User: The target is an antitoxin Xre-like helix-turn-helix domain-containing protein from Gammaproteobacteria.

Target sequence: MQNKTVTADMLIEVRDAIGYNNQQMADLLGISEKTWLNRISATGTAARISPLEYQFLLLLADRHPNYIIKSR

Starting antibody Fv, with heavy (H:) and light (L:) chains each numbered sequentially: VH: EVQLVESGGGLVQPGGSLRLSCAASEFDRRVPGSSWVRQAPGKGLEWVSVIRKLGKIDYADSVKGRFTISRDSSKNTLYLQMNSLRAEDTAVYYCARSGGSIGLAYWGQGTLVTVSS VL: DIQMTQPPSPLFASVGDRVTITCRASQSILEYLAWYQQKPGKAPKLLIYKASTLQSGVPSRFSGSGSETEFTLTISSLQPDDFATYYCQQRNHDPWTFGQGTKVEIK

Computed backbone of the complex, before any changes:
Amino acid sequence: MQNKTVTADMLIEVRDAIGYNNQQMADLLGISEKTWLNRISATGTAARISPLEYQFLLLLADRHPNYIIKSR
Amino acid sequence: EVQLVESGGGLVQPGGSLRLSCAASEFDRRVPGSSWVRQAPGKGLEWVSVIRKLGKIDYADSVKGRFTISRDSSKNTLYLQMNSLRAEDTAVYYCARSGGSIGLAYWGQGTLVTVSS
Amino acid sequence: DIQMTQPPSPLFASVGDRVTITCRASQSILEYLAWYQQKPGKAPKLLIYKASTLQSGVPSRFSGSGSETEFTLTISSLQPDDFATYYCQQRNHDPWTFGQGTKVEIK
């Protein structure tokens, strides 16, 4: 797994690819909507999504370069 | 460009049922969400239902409990099962897809549902 | 439900006019506002999403602005092809409600 800083723009892009609004993203991640909004309003250096969380979001969006997941 | 074609509209009596279909010209597992939007004759647009990429379904209150959205993941087809139809459900029904962001970028041409005795 | 309010129809204008259509939300929807154009007998066409982002293929004379509760669609120089009905839609909270529409008609 590459060490790459996750930016607010990357999170907005993956949210849109999943098709969720901000409250739904917060529910998905188990955080408050305020916390989610803080993460997507921050500069690239202030974004607080772990690489693992971002990799999971890429899988859900069907944007992961190496793996897919399937719904039941 | 993806093309969406609705079918299954027609004349039905109050209390009756119809099933609408929306065929897509291309399979694309990356589509963020697929929606039904309706428009009563001479009236504005009303969102009806969505099924999102991850399977989350939402309905407008006016149809909740009566309409069921579904999809066939192996055949680019979206469905709307409409039960207990009422006169106020009379409308052109469009299927529509998100274009990545929150907007509905792709629309079919609609299918007319008329609920009349 | 979030109510979306647009100016009453019709809005009369001439070719070449700068046309402004407002959309007001009954509570904050942040920037999650889309604009659609619809002509009689046709499906709606997406113009603007996320309040200000122009959809691919839409002429640059269309622009959007606003956030929270007050939003504006602007047509900088109205063309004959622009006589249509315009809808706003919020997509921040379920249900995703539309405004009632504003029809732009020739003066």

All structures and outcomes here are computed predictions, not measurements.

The first variant is L:D94T, in CDR-L3, where L:Asp94 only grazes the target's Gln24. Is predicted binding gained or reduced?

Reply: Reduced, and sharply. The variant has no reliable docked position, so its contacts are unknown. Threonine removes a negative charge and adds a branch next to the backbone, and either could matter more than the faint original contact suggests. The starting design stays.

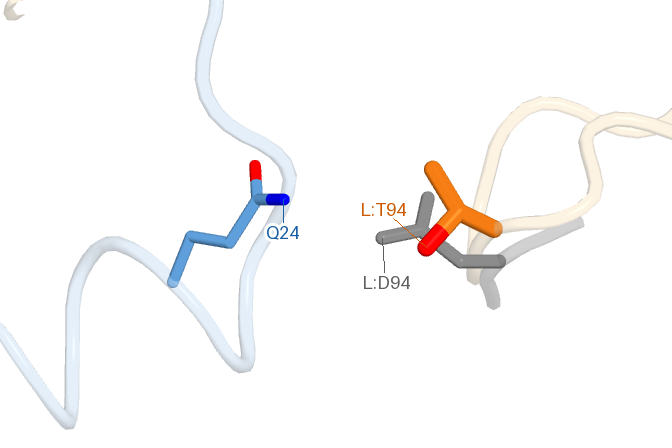
L:D94T near target Gln24, laid onto the earlier design's pose, with the old side chain gray, the new one orange and target residues blue. Here and below, any dashes link polar atoms that lie close in one sampled model; only those that persist from model to model count as bonds in the text.

User: In CDR-H2, H:Leu54 rests against target Ile18, Tyr20 and Leu60. What would you expect H:L54S to do to the strength of binding?

Reply: Probably weaken it greatly. No dependable binding arrangement emerges. Those target residues form a hydrophobic patch, and a small, polar serine presumably cannot cover it as leucine does. H:Leu54 is kept.

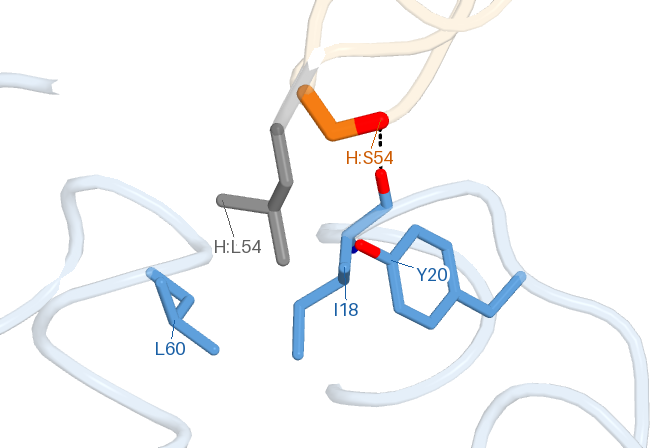
H:L54S with target Ile18, Tyr20 and Leu60.

User: H:Arg52, in the same loop, lies against target Tyr20 and hydrogen-bonds to Gln24. After H:R52K, is the binder predicted to hold the target more or less avidly?

Reply: More avidly, it seems. Lysine keeps those contacts, settles against target Gly19 and hydrogen-bonds to its backbone. Elsewhere, H:Ser101 gains hydrogen bonds to target Arg15 and Asp16, and L:Asp94 gains one to Gln24. The slimmer side chain may fit this target loop more closely while preserving the positive charge. This becomes the best design so far, and H:R52K carries forward.

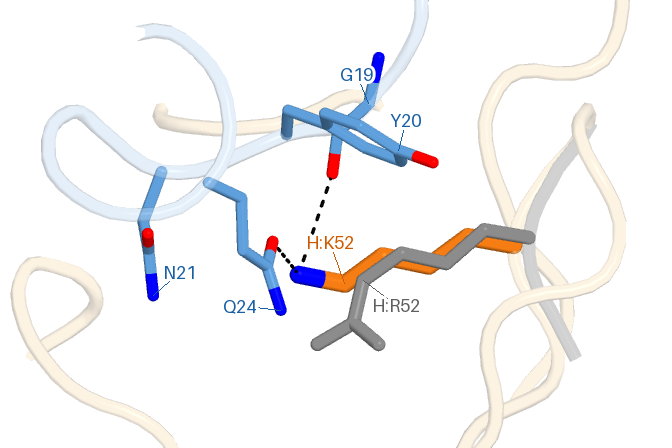
H:R52K with target Gly19, Tyr20, Asn21 and Gln24.

User: With that in place, H:Leu54 still touches target Ile18, Tyr20 and Leu60. Is computed binding gained or reduced with H:L54M?

Reply: Reduced by a wide margin, with no trustworthy model of the complex. Methionine is hydrophobic too, but longer, unbranched and more flexible. Together with the serine result, that suggests the patch needs leucine's shape as well as its nonpolar character. The substitution is dropped.

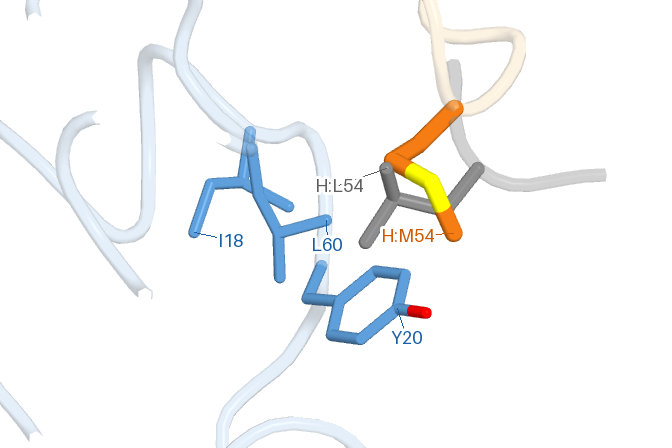
H:L54M with target Ile18, Tyr20 and Leu60.

User: L:Asp94 now hydrogen-bonds to target Asn21 and Gln24. What effect on binding would you expect from L:D94E?

Reply: It probably strengthens it. Glutamate keeps the bond to Asn21 but gives up the one to Gln24, and L:Lys50 ends up near the similarly charged target Arg15, so the contacts alone do not explain the gain. Given the threonine result, the carboxylate may be what counts, with a longer side chain placing it more comfortably. The best design so far now carries H:R52K and L:D94E.

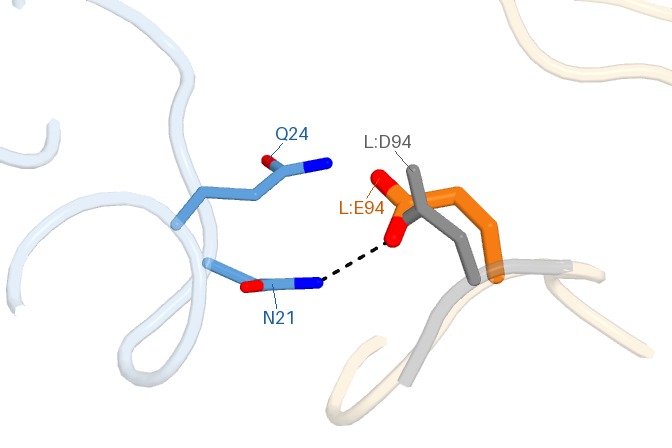
L:D94E with target Asn21 and Gln24.

User: H:Lys56, in CDR-H2, leans on target Tyr20 and Gln24. Does H:K56L make the modelled binding more or less avid?

Reply: Apparently neither; it looks about the same. Leucine touches the same residues. Lysine's contribution here is likely its hydrocarbon stem, which leucine can replace, while its charge seems dispensable. The substitution is not carried forward.

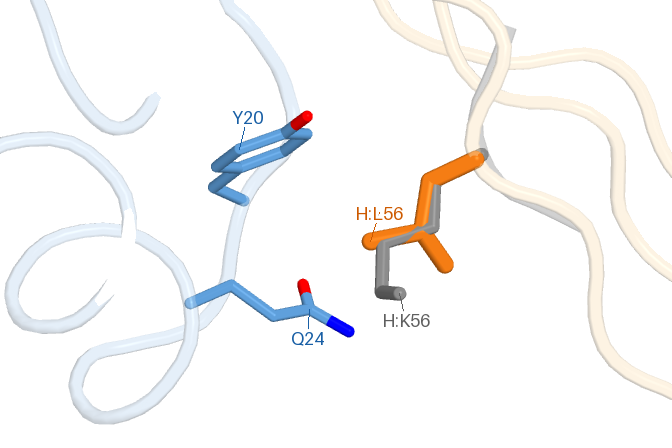
H:K56L with target Tyr20 and Gln24.

User: L:Arg91, in CDR-L3, has no consistent contact with the target. Is predicted binding gained or reduced with L:R91K?

Reply: Neither; it's essentially unchanged. Lysine makes no lasting contact either, and exchanging positive side chains away from the target plausibly leaves the interface alone. L:Arg91 stays.

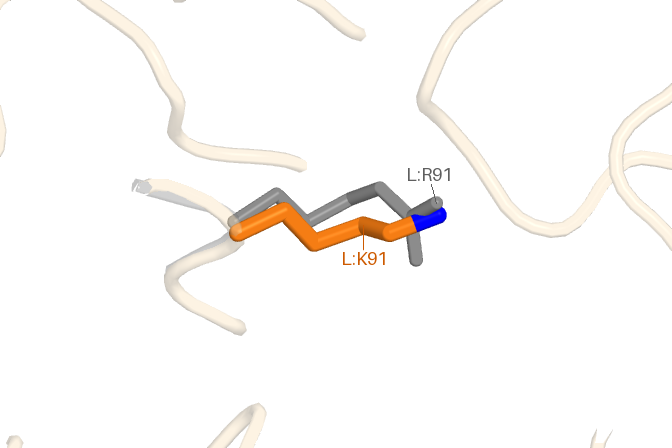
L:R91K, with no target residue close enough to be drawn.

User: In CDR-L2, L:Lys50 forms a salt bridge with target Asp16 but also sits near the positive Arg15. How would you expect L:K50A to affect binding strength?

Reply: It probably weakens it severely. The variant cannot be placed on the target with confidence. Alanine removes any repulsion from Arg15, but also the pairing with Asp16, which appears to be worth much more. The lysine is retained.

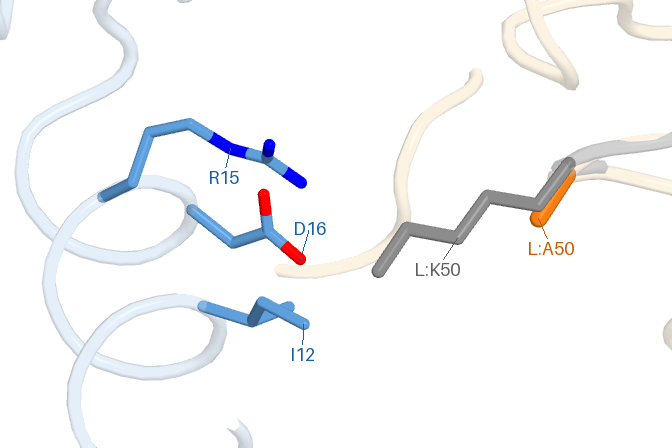
L:K50A laid onto the earlier design's pose, with target Ile12, Arg15 and Asp16.

User: H:Arg29, in CDR-H1, presses against target Asp62 and forms a salt bridge with it. After H:R29N, is predicted binding more or less avid?

Reply: Far less avid, it seems, and the docking becomes uncertain. Asparagine can hydrogen-bond, but it is neutral and much shorter, so it likely supplies neither the charge nor the reach that Asp62 calls for. H:Arg29 remains.

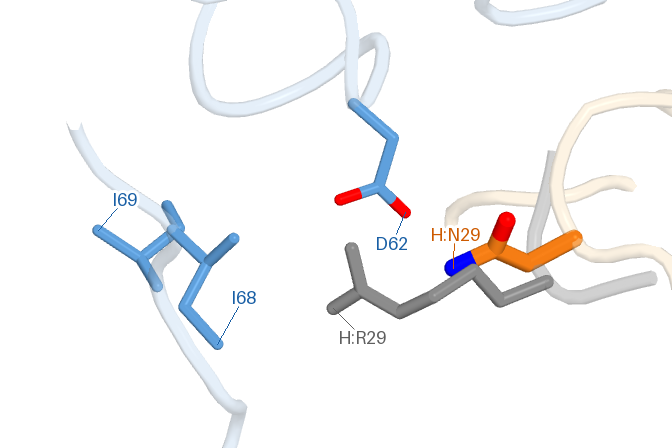
H:R29N laid onto the earlier design's pose, with target Asp62, Ile68 and Ile69.

User: Back at L:Lys50, paired with target Asp16 and close to Arg15, is computed binding gained or reduced with L:K50I?

Reply: Heavily reduced, again without a credible bound structure. Isoleucine offers more bulk than alanine and still does not stand in for lysine. Neither can form the salt bridge, which points to the positive charge as the missing ingredient. The best design so far is unchanged.

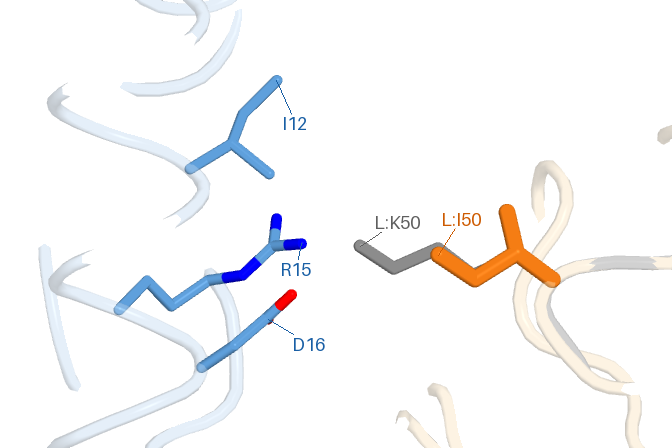
L:K50I laid onto the earlier design's pose, with target Ile12, Arg15 and Asp16.

User: H:Arg30 hydrogen-bonds to the backbone of target Asp62 and lies against Arg63, despite their matching charges. What would you expect H:R30D to do?

Reply: Probably weaken binding a great deal. No convincing complex is predicted. Reversing the charge might seem to suit Arg63, but aspartate is short, cannot donate a hydrogen bond from its side chain, and would bring a negative charge toward Asp62. Any of these could outweigh the attraction. The arginine stays.

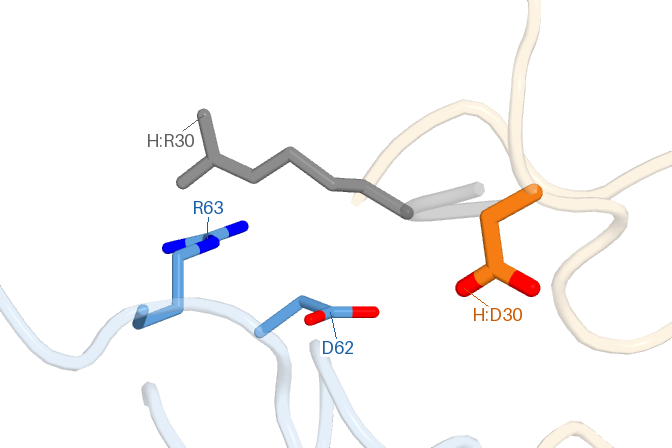
H:R30D laid onto the earlier design's pose, with target Asp62 and Arg63.

User: The next variant is H:L54W, replacing the leucine that meets target Ile18, Tyr20 and Leu60. Is the binder expected to bind more or less avidly?

Reply: Much less avidly, it seems. Tryptophan touches target Leu60 and hydrogen-bonds to its backbone, but leaves Ile18 and Tyr20 for Ile69, Lys70 and Ser71. H:Lys52 also loses contact with target Tyr20, H:Lys53 loses Ala61, and H:Arg30 moves away from Arg63. The ring is likely too large for leucine's place and disturbs its neighbors, which the new contacts do not make up for. It is not adopted.

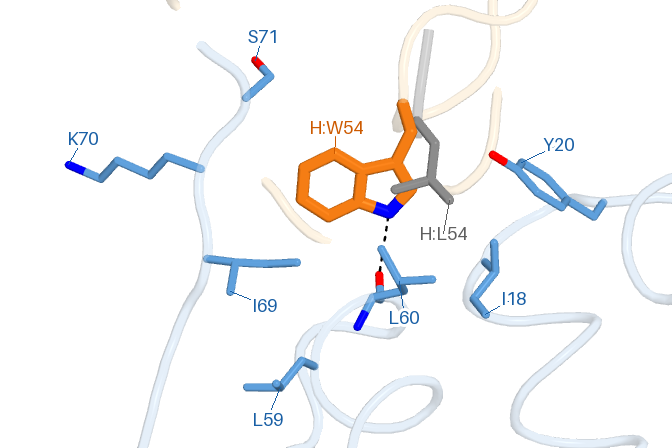
H:L54W with target residues including Ile18, Tyr20, Leu60, Ile69, Lys70 and Ser71.

User: H:Pro32, in CDR-H1, sits against target Ala17. Is modelled binding gained or reduced with H:P32S?

Reply: Greatly reduced. Serine only brushes the target from Asp16 to Gly19. H:Arg29 gains a hydrogen bond to the backbone of target Asp62, but H:Lys53 loses both its packing and its salt bridge with that residue. Proline may provide a snug nonpolar contact while stiffening the loop, so replacing it could unsettle nearby side chains. H:Pro32 is kept.

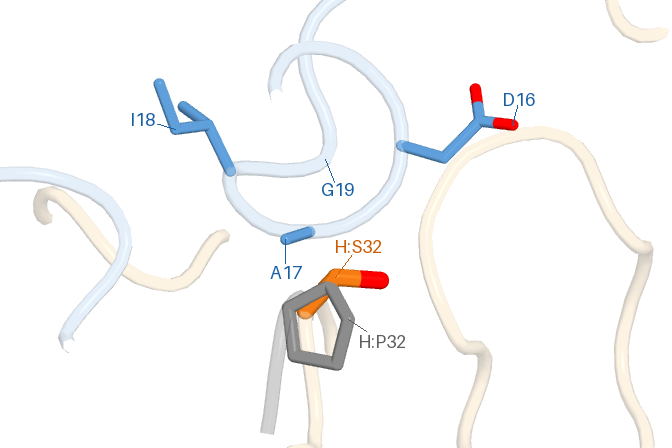
H:P32S with target Asp16, Ala17, Ile18 and Gly19.

User: In CDR-H3, H:Gly100 makes only glancing contact with target Asp16 and Gly19. What change in binding strength, if any, would you expect from H:G100R?

Reply: Probably a steep drop, with no well-defined placement on the target. Arginine could in principle pair with Asp16, but there may be no room for it, or the loop may need a backbone shape that glycine adopts more easily. The glycine stays.

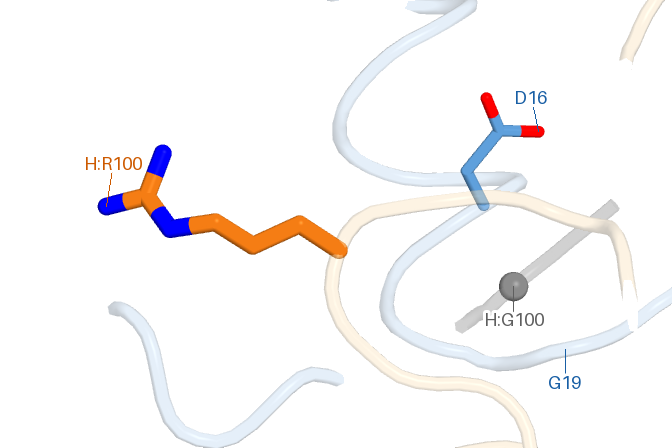
H:G100R laid onto the earlier design's pose, with target Asp16 and Gly19.

User: And H:L54R, at the leucine lying on target Ile18, Tyr20 and Leu60? Is predicted binding more or less avid?

Reply: Far less avid, it seems. The binder finds no reliable pose. Arginine brings a long, charged side chain to a hydrophobic patch. Serine, methionine and tryptophan also fare poorly here, so a close match to leucine's size, branching and lack of polarity looks important. H:Leu54 remains.

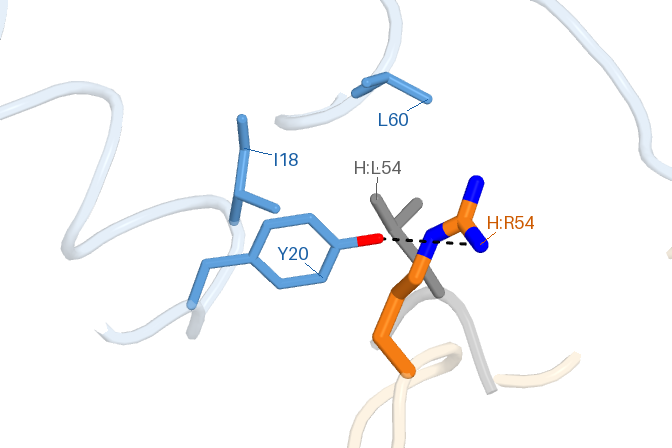
H:L54R with target Ile18, Tyr20 and Leu60.

User: L:Tyr32, in CDR-L1, lies along target Arg15 and hydrogen-bonds to both it and Asn22. Is computed binding gained or reduced with L:Y32H?

Reply: Reduced substantially, and the complex is too uncertain to read contacts from. Histidine is aromatic and can hydrogen-bond, but it is shorter. It may miss the partners that tyrosine's hydroxyl reaches, and it offers Arg15 a smaller ring to rest on. The tyrosine is retained.

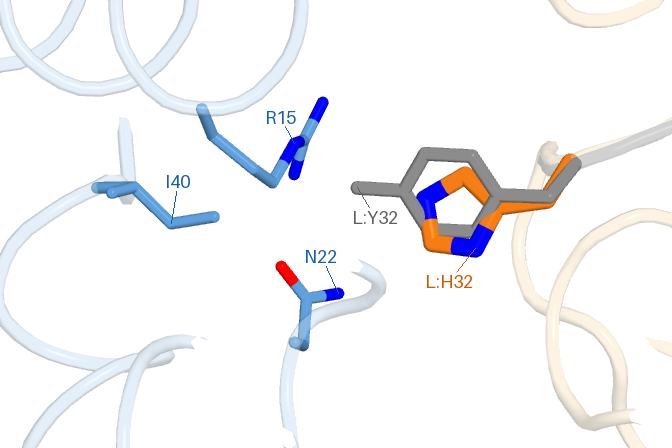
L:Y32H laid onto the earlier design's pose, with target Arg15, Asn22 and Ile40.

User: H:Lys52 touches target Gly19 and Tyr20, and hydrogen-bonds to Gln24 and the Gly19 backbone. What would you expect from H:K52R, which restores arginine with L:Glu94 now present?

Reply: Probably weaker binding. Arginine keeps the Tyr20 contact and the backbone bond, but loses the packing on Gly19 and the bond to Gln24. The backbone of L:Asn92 gains a hydrogen bond to target Asn21, while H:Lys53 loses contact with Ile18. Lysine is thus favored with either acidic residue at L:94, perhaps because its narrower tip nestles better against Gly19. It stays.

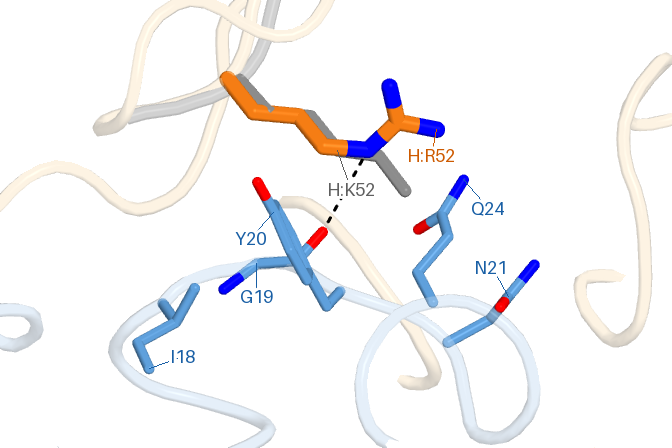
H:K52R with target Ile18, Gly19, Tyr20, Asn21 and Gln24.

User: H:Ser101, in CDR-H3, hydrogen-bonds to target Arg15 and Asp16. After H:S101R, is the binder predicted to bind more or less avidly?

Reply: Much less avidly, it seems, with no dependable bound arrangement. Serine's small hydroxyl can both donate and accept hydrogen bonds, which suits these oppositely charged neighbors. Arginine likely crowds the site and repels Arg15. The substitution is not kept.

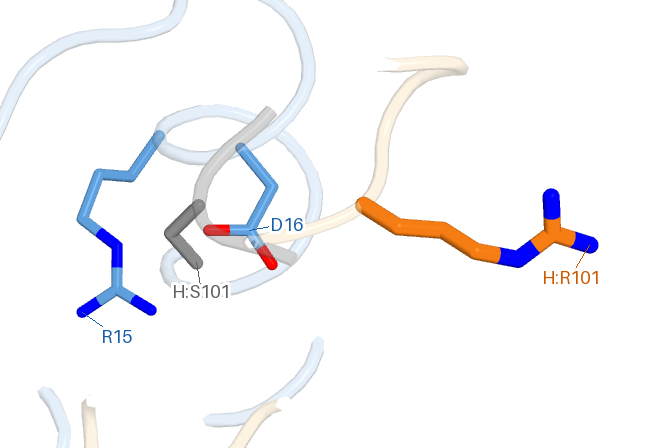
H:S101R laid onto the earlier design's pose, with target Arg15 and Asp16.

User: Which design is best overall, and what does this target want from a binder?

Reply: The best carries H:R52K and L:D94E. It is predicted to bind far better than the starting design, though its modelled interface is only moderately certain.

Final sequence: VH: EVQLVESGGGLVQPGGSLRLSCAASEFDRRVPGSSWVRQAPGKGLEWVSVIKKLGKIDYADSVKGRFTISRDSSKNTLYLQMNSLRAEDTAVYYCARSGGSIGLAYWGQGTLVTVSS VL: DIQMTQPPSPLFASVGDRVTITCRASQSILEYLAWYQQKPGKAPKLLIYKASTLQSGVPSRFSGSGSETEFTLTISSLQPDDFATYYCQQRNHEPWTFGQGTKVEIK

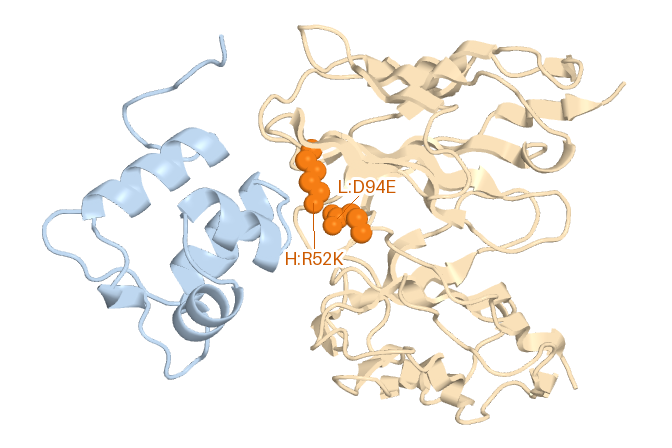
The whole final complex, with the target pale blue, the binder pale orange and the side chains that differ from the start as orange spheres.

The predictions favor leucine at H:54 on the hydrophobic patch of target Ile18, Tyr20 and Leu60, with lysine at H:52 against Gly19, Tyr20 and Gln24. They also favor long, positive side chains around the target's aspartates: H:Arg29 and H:Arg30 at Asp62, and L:Lys50 at Asp16. H:Lys53 pairs with Asp62 too, though no variant tests it directly.

Polar contacts complete the modelled interface, with glutamate at L:94 for target Asn21, tyrosine at L:32 for Arg15 and Asn22, and a small hydroxyl at H:101 for Arg15 and Asp16. Proline at H:32 and glycine at H:100 appear worth preserving, whereas H:56 accepts leucine and L:91 accepts lysine.

The predictions argue against changing the shape at H:54, removing the acid at L:94, or putting bulky arginine at H:100 or H:101. They also argue against neutralizing or reversing the positive charges that face Asp16 and Asp62, even where a target arginine sits close by.